The target here is TsaE, the tRNA threonylcarbamoyladenosine biosynthesis protein from Sulfurospirillum, and the binder is a 94-residue helical minibinder. The structures are computational models, and every verdict on binding below is a prediction made from those models, not a measurement.

Target sequence: MKEKIFEAGLNELEDICKFLLEILKTEGIVLLEGDLAAGKTTLVKAFARYLHLDVSKVSSPTFSIMNEYEDKIRHYDIYQKGINGFLQSGLLETLGEKDRYYFIEWADEEFETMLKNMGFDYVKVVIETKEKKRIYKVNVDAYTQSR

Starting design: MRVPREEAERFLRALEPGGDGRERLRFVREHRPYVDAALREFAAEHAEEVAEVRERAGGPRASLRDVLYYLLIADPELYRAMVASFREFVREHA

Predicted starting complex, target first:
């Protein structure tokens, strides 16, 4: 299955988190796409909660800065400075450590291409707002099991 | 500064398209002086091309490692030249 679609409210994210864990296992990269206020950071918080982490500090890292939650989740936002700012900040070298999950908000096509060319697997989640619910399109095309 | 040949060869395999990104980053972190020396030789061999990529990757402040990562999206042919240069560097310094 290359893409799985979930329709869920903000308090109904457990099935999505379970699915992400089934794909990622103990580590991996998740790219988050969606308009402002679409629920990208809310999904990160839901995932942290699903892992039984303290979610009180989960917030958007607005200035292309990494937030880290209990040495388990690294959370990035590249909206302001794009891929060049990400590279110049040295953040690329913070990816790829074992036993961590990486959530990257506002990753664009160039960023995806870079990850593919570097040999990273990733899951892409596109979040769309529809009335009072959100549609989560979870794409696993760039994910393989052999590493 | 010494890097075991086997470990350097693993790094070379990770540099190929679709290679192991984690191994790529691990080696750079653990062997920065070795990687920097290899990059300097590559940059000397391809000075004009590297300067152009450096301009696009952030101008004169971009490091050679910033150039290396930017090559993956900006210039696949120059990236392949870099890999070939690293392979020769490993052969000479292993």

In the model, the binder sits on two target helices and the loops that follow them. One patch runs from the target's Ile83 to Glu93 and on through Leu95, Gly96 and Glu97. The other runs from Glu110 to Met118 and on to Gly119 and Phe120. Two binder helices do most of the work. On helix 2, the binder's Leu25 is buried against the target's Glu93, Leu95, Met118 and Phe120, while Arg22 pairs with Glu27 and Arg24 hydrogen-bonds to the backbone of Asn117. On helix 5, Tyr69, Tyr70, Leu72 and Ile73 form a mostly greasy face, and Arg65 forms a salt bridge with the target's Glu93, as does Arg32 from helix 3. Edits were tried one after another, each on the best design so far.

The first candidate was D66H, on helix 5 of the binder. D66H vs. the starting design, predicted binding: a large advantage to the variant. Asp66 had only grazed the target's Leu87 and Gln88. His66 lay against both and against Asn84, to which it also hydrogen-bonded. A likely reason is that the imidazole ring offers flat surface and polar atoms together, where the short, charged Asp offered little contact. D66H became the current lead.

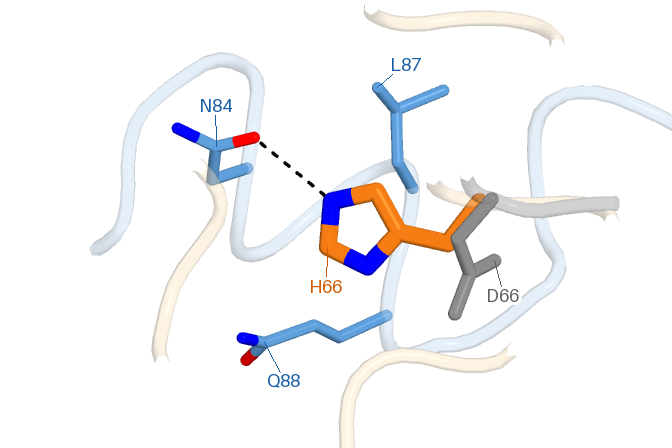
Close-up of D66H, with the old side chain in gray, the new one in orange and the target's Asn84, Leu87 and Gln88 in blue. Each close-up shows one of several predicted models, with close polar atoms joined by dashes; the discussion ignores those that don't recur across predictions.

Next came H66L, at the same position. Regarding the target, this variant was predicted to be a much worse binder than the current lead. Leu66 still covered Leu87 and Gln88 but lost both the contact and the hydrogen bond to Asn84. The binder's Tyr70 picked up a hydrogen bond to Asn84, which evidently didn't compensate in the prediction. Leucine has no polar group to offer Asn84, and that probably hurt. His66 stayed.

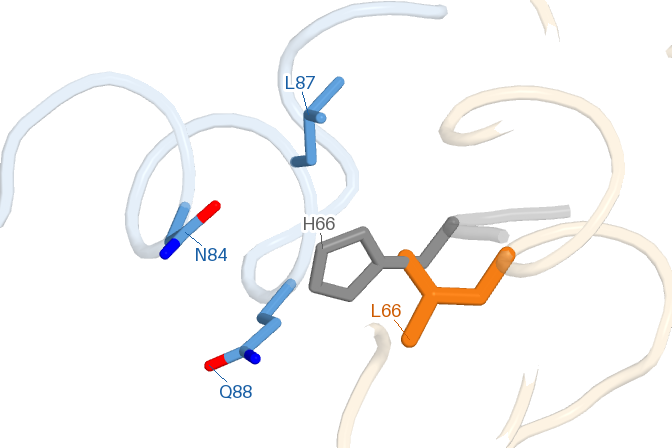
Close-up of H66L against the target's Asn84, Leu87 and Gln88.

H66Q tested a polar side chain without a ring. For this variant, the predicted binding affinity declined sharply. Gln66 hydrogen-bonded to the backbone of the target's Leu87 and Gln88 and touched both side chains, but contact with Asn84 was gone, and Tyr69 and Tyr70 each lost a contact nearby. Hydrogen bonding alone seems not to replace what the histidine ring provides. The lead was unchanged.

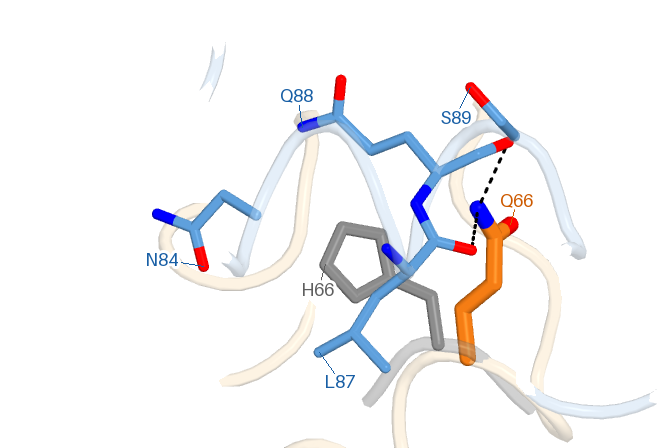
Close-up of H66Q, with the target's Asn84, Leu87, Gln88 and Ser89 drawn.

The R65M candidate, one residue back on helix 5, probably binds about as strongly as the current lead, according to the model. Arg65 had a salt bridge with the target's Glu93, and Met65 made only marginal contact with it. One plausible reading is that Glu93 still had the binder's Arg32 to pair with, which would soften the loss of one positive charge. With no predicted gain, Arg65 was kept.

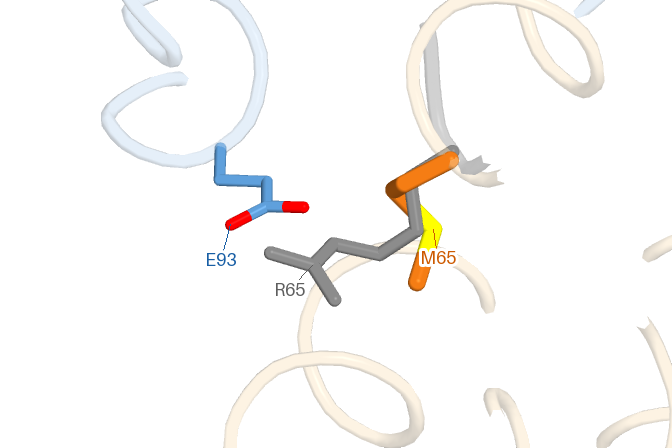
Close-up of R65M beside the target's Glu93.

L72F enlarged a greasy residue on helix 5. Variant L72F on the binder: predicted affinity strongly decreased relative to the current lead. Leu72 had touched the target's Asn117 and Met118, and its backbone hydrogen-bonded to Asn117. Phe72 kept only the contact with Asn117, and Ile73 lost its contact with Thr113. Arg24 gained hydrogen bonds to the backbone of Asn117 and Met118, without rescuing the prediction. The bulkier ring probably doesn't fit the space leucine filled. Leu72 remained.

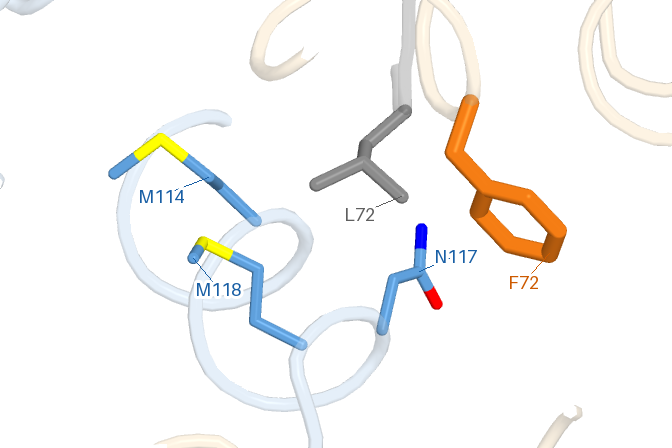
Close-up of L72F near the target's Met114, Asn117 and Met118.

I73S, next door, I'd annotate as probably a much worse binder. Ile73 had been in contact with the target's Glu110, Thr113 and Met114. The model gave no reliable placement for Ser73, so its new contacts can't be described. The likely cost is the loss of greasy surface, since serine is both smaller and polar. The edit was dropped.

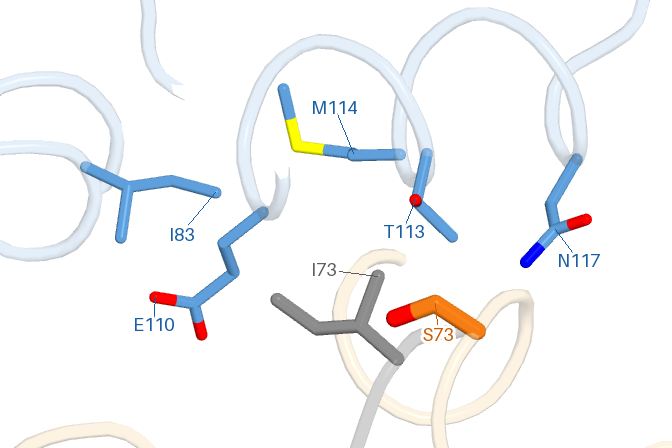
Close-up of I73S, with the target's Ile83, Glu110, Thr113, Met114 and Asn117 drawn.

I73Y went the other way on size. I73Y vs. the current lead, predicted binding: a large advantage to the lead. Tyr73 reached the target's Ile83 and kept Glu110 and Met114, but it lost Thr113, and the neighboring Tyr70 lost its contacts with Asn84 and Leu87. A side chain this large may well crowd its neighbor. Ile73 stayed in place.

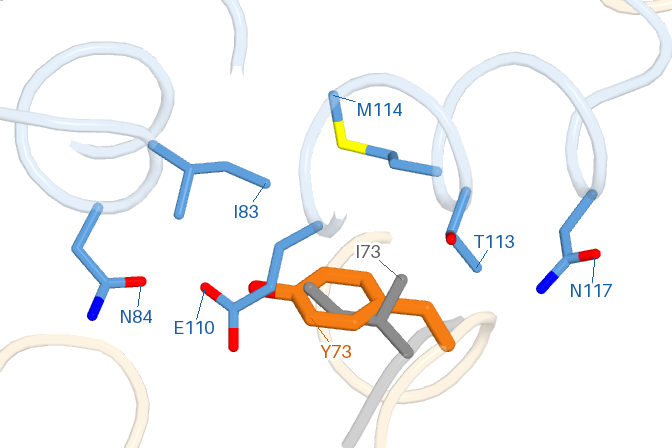
Close-up of I73Y among the target's Ile83, Asn84, Glu110, Thr113, Met114 and Asn117.

A57K moved to helix 4. Regarding the target, this variant was predicted to be a worse binder than the current lead. Ala57 had barely met the target's Asn84. Lys57 formed a salt bridge with Glu110, and its backbone hydrogen-bonded to Asn84, which looks like a gain on paper. However, His66 lost its own hydrogen bond to Asn84, and that loss may be part of the cost. Ala57 was retained.

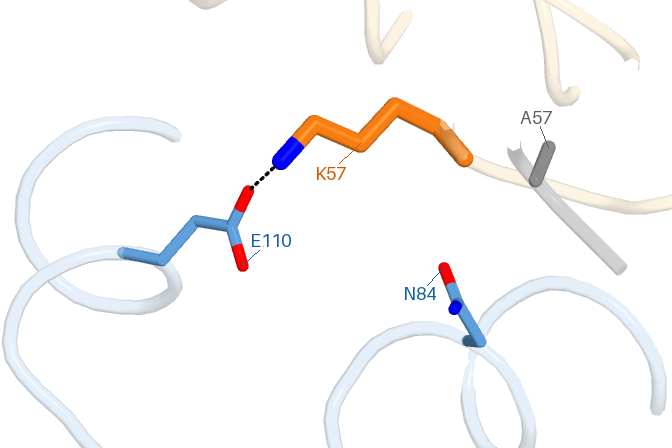
Close-up of A57K near the target's Asn84 and Glu110.

R29I was on helix 2. For this variant, the predicted binding affinity declined. Arg29's side chain had hydrogen-bonded to the backbone of the target's Glu93 and Leu95, and Ile29 merely rested against Glu93. Isoleucine can't make side-chain hydrogen bonds, so that loss is the likely reason, even though Gly21 gained a backbone-to-backbone hydrogen bond with Gly119. The lead kept Arg29.

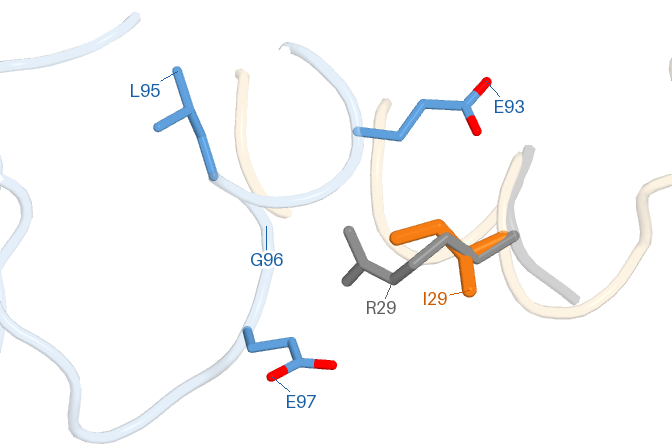
Close-up of R29I, with the target's Glu93, Leu95, Gly96 and Glu97 drawn.

L72A returned to position 72 with a smaller residue. This candidate probably binds less strongly, by the model's estimate. The backbone hydrogen bond to the target's Asn117 survived, as did contact with that residue, but Met118 was no longer covered. Alanine is likely too small to fill the space. Leucine held its position again.

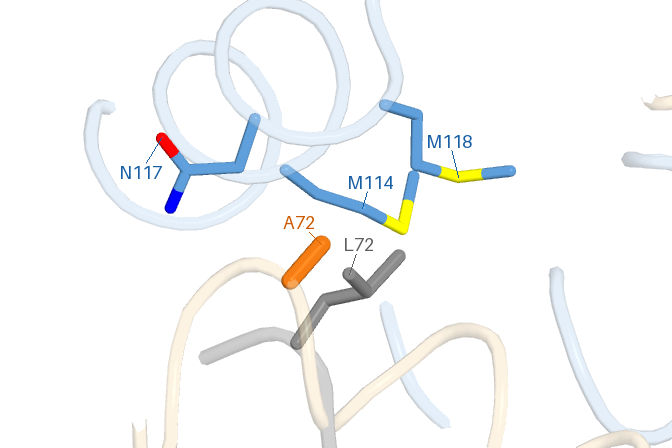
Close-up of L72A beside the target's Met114, Asn117 and Met118.

D20P was in the loop just before helix 2. Variant D20P on the binder: predicted affinity decreased relative to the current lead. Asp20 had only slight contact with the target's Met118, and so did Pro20. The contacts therefore don't explain the drop. Proline's stiffer backbone is one possibility, but nothing in the model confirms it. Asp20 was kept.

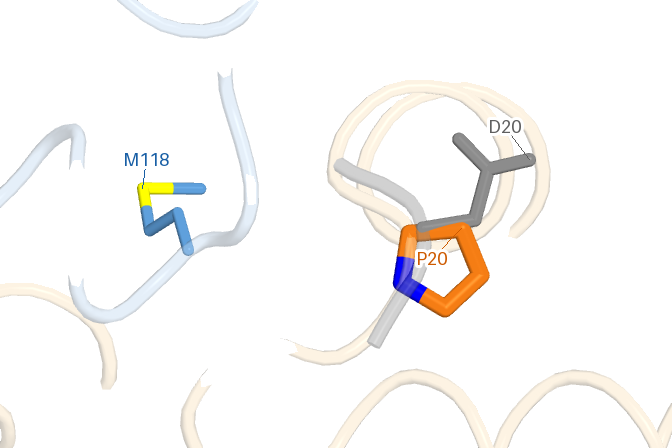
Close-up of D20P near the target's Met118.

R22N was back on helix 2, and I'd annotate it as probably a better binder. That's awkward for simple charge counting, because Arg22 had a salt bridge with the target's Glu27 and Asn22 gave it up, keeping only the contact with Gly96. Elsewhere, Gly21 gained a backbone-to-backbone hydrogen bond with Gly119, and Leu25 lost its contact with Leu92. The new backbone bond may have helped, but the contacts don't settle it. R22N joined D66H in the current lead.

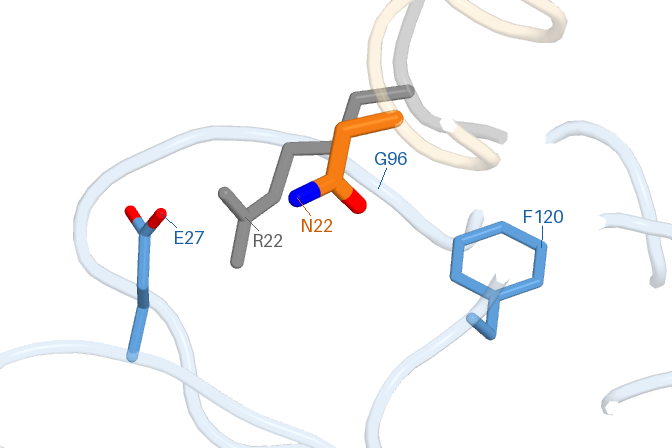
Close-up of R22N, with the target's Glu27, Gly96 and Phe120 drawn.

E7A was on helix 1, away from the interface. E7A vs. the current lead, predicted binding: a tie. Neither Glu7 nor Ala7 had a lasting contact with the target, so a neutral result is unsurprising. Glu7 was left as it was.

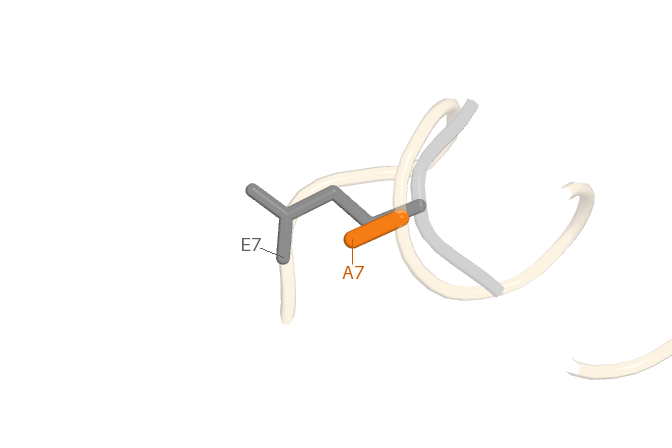
Close-up of E7A, where no target residue is close enough to be drawn.

R24L swapped a charged helix 2 residue for a greasy one. Regarding the target, this variant was predicted to be a better binder than the current lead. Arg24 had lain against the target's Met118 and hydrogen-bonded to its backbone, whereas Leu24 only brushed Met118. The changes elsewhere were mixed: Gly18 gained a backbone-to-backbone hydrogen bond with Asn117 and Leu25 regained Leu92, while Gly21 lost its bond with Gly119. Nothing at position 24 itself accounts for the improvement. R24L was carried forward with D66H and R22N.

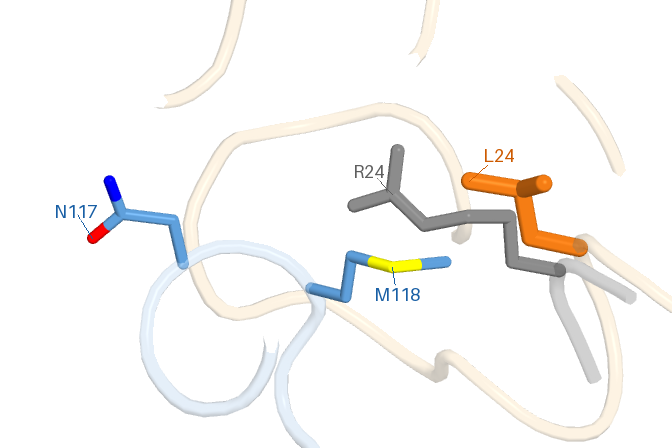
Close-up of R24L near the target's Asn117 and Met118.

G58E was in the loop after helix 4. For this variant, the predicted binding affinity declined. Gly58 had no steady contact with the target, and Glu58 came to lie against Asn84. An added contact didn't mean a better prediction here. A bulky, charged side chain may simply be poorly accommodated where glycine had none. Gly58 stayed.

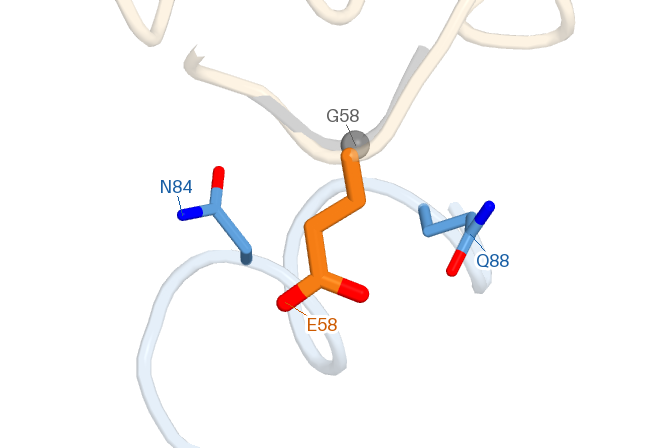
Close-up of G58E beside the target's Asn84 and Gln88.

I73L was the most conservative edit made at position 73. This candidate probably binds less strongly, again by prediction. Leu73 kept Glu110, Thr113 and Met114 and even added Ile83. The losses were elsewhere: His66 lost its hydrogen bond to Asn84, Leu25 its contact with Leu92, and Val28 its contact with Glu93. Leucine is as greasy as isoleucine and the same size, so the difference in shape probably matters. Ile73 was kept.

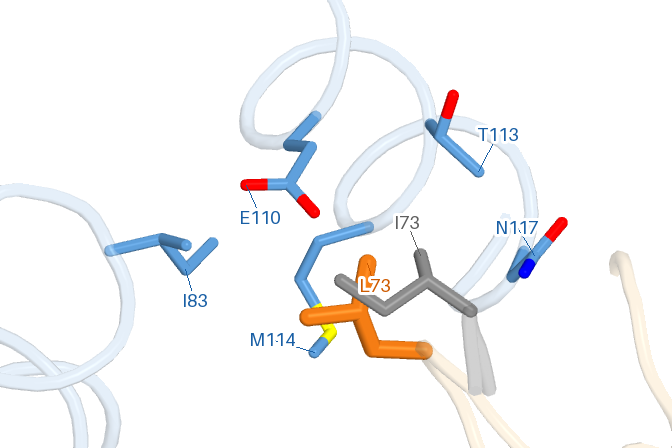
Close-up of I73L among the target's Ile83, Glu110, Thr113, Met114 and Asn117.

Y70I removed an aromatic ring from helix 5. Variant Y70I on the binder: predicted affinity decreased relative to the current lead. Tyr70 had been in contact with the target's Asn84, and Ile70 shifted to Leu87. Tyr69 also lost Met118, and Ile73 lost Thr113. Isoleucine lacks tyrosine's ring and hydroxyl, which probably makes it a poorer partner for polar Asn84. Tyr70 remained.

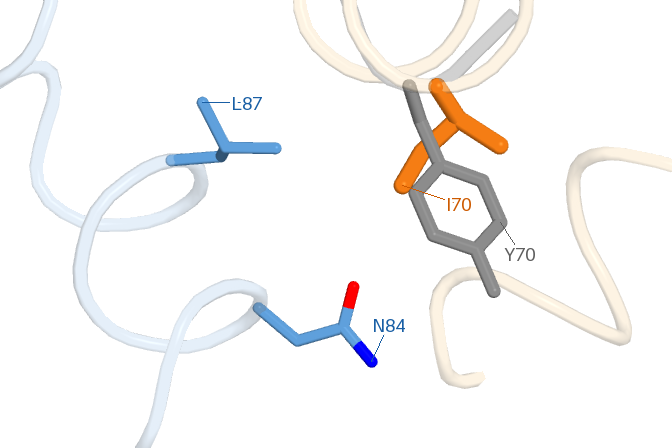
Close-up of Y70I near the target's Asn84 and Leu87.

E48D, on helix 4, I'd annotate as probably a neutral change. Neither Glu48 nor Asp48 had a steady contact with the target, and the edit keeps the negative charge while shortening the side chain. The current lead was left unchanged.

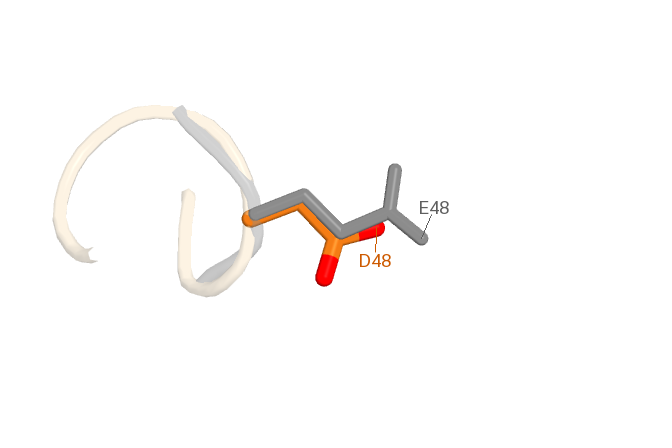
Close-up of E48D, where no target residue is close enough to be drawn.

The overall best is therefore the starting design with D66H/R22N/R24L, predicted to bind far more strongly than the start, with a confidently modeled interface.

Final design: MRVPREEAERFLRALEPGGDGNELLRFVREHRPYVDAALREFAAEHAEEVAEVRERAGGPRASLRHVLYYLLIADPELYRAMVASFREFVREHA

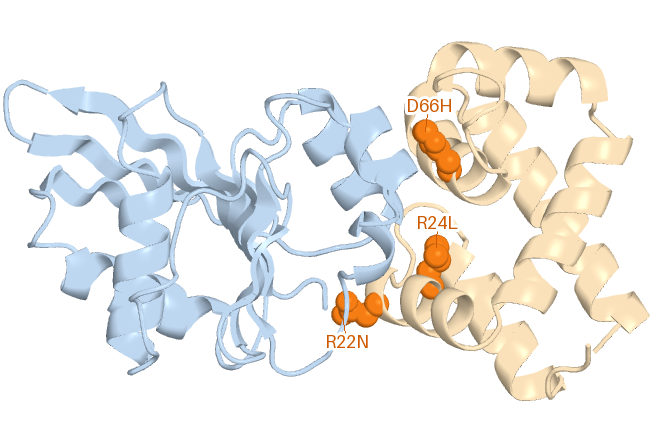
The whole final complex, with the target in pale blue, the binder in pale orange and the side chains that differ from the start as orange spheres.

As for what this target wants from a binder, the predictions favor a snug, mostly greasy helix 5 with a few well-placed polar groups. Position 66 is the clearest case: histidine, facing the target's Asn84, Leu87 and Gln88, was preferred over aspartate, leucine and glutamine, so both the ring and the polarity seem to count. Position 73 wants isoleucine against Glu110, Thr113 and Met114, with serine, tyrosine and leucine all predicted to be worse. Position 72 wants leucine by Asn117 and Met118, since phenylalanine and alanine both lost out. Position 70 favors tyrosine over isoleucine.

On helix 2, the predictions favor arginine at 29, where it reaches the backbone of Glu93 and Leu95. They also favor asparagine over arginine at 22 and leucine over arginine at 24, though the contacts don't clearly say why and only one replacement was tried at each. Leu25 touches more of the target than any other helix 2 residue, but it was never varied, so its importance is an inference. Arg65 looks replaceable, at least by methionine.

What to avoid, on these predictions, is bulk or charge at 57 and 58, proline at 20, and judging an edit by its new contacts alone. Lys57 gained a salt bridge and Leu73 gained a neighbor, yet both were predicted to weaken binding, and in both cases His66 lost its hydrogen bond to Asn84. That bond is worth checking in any new model.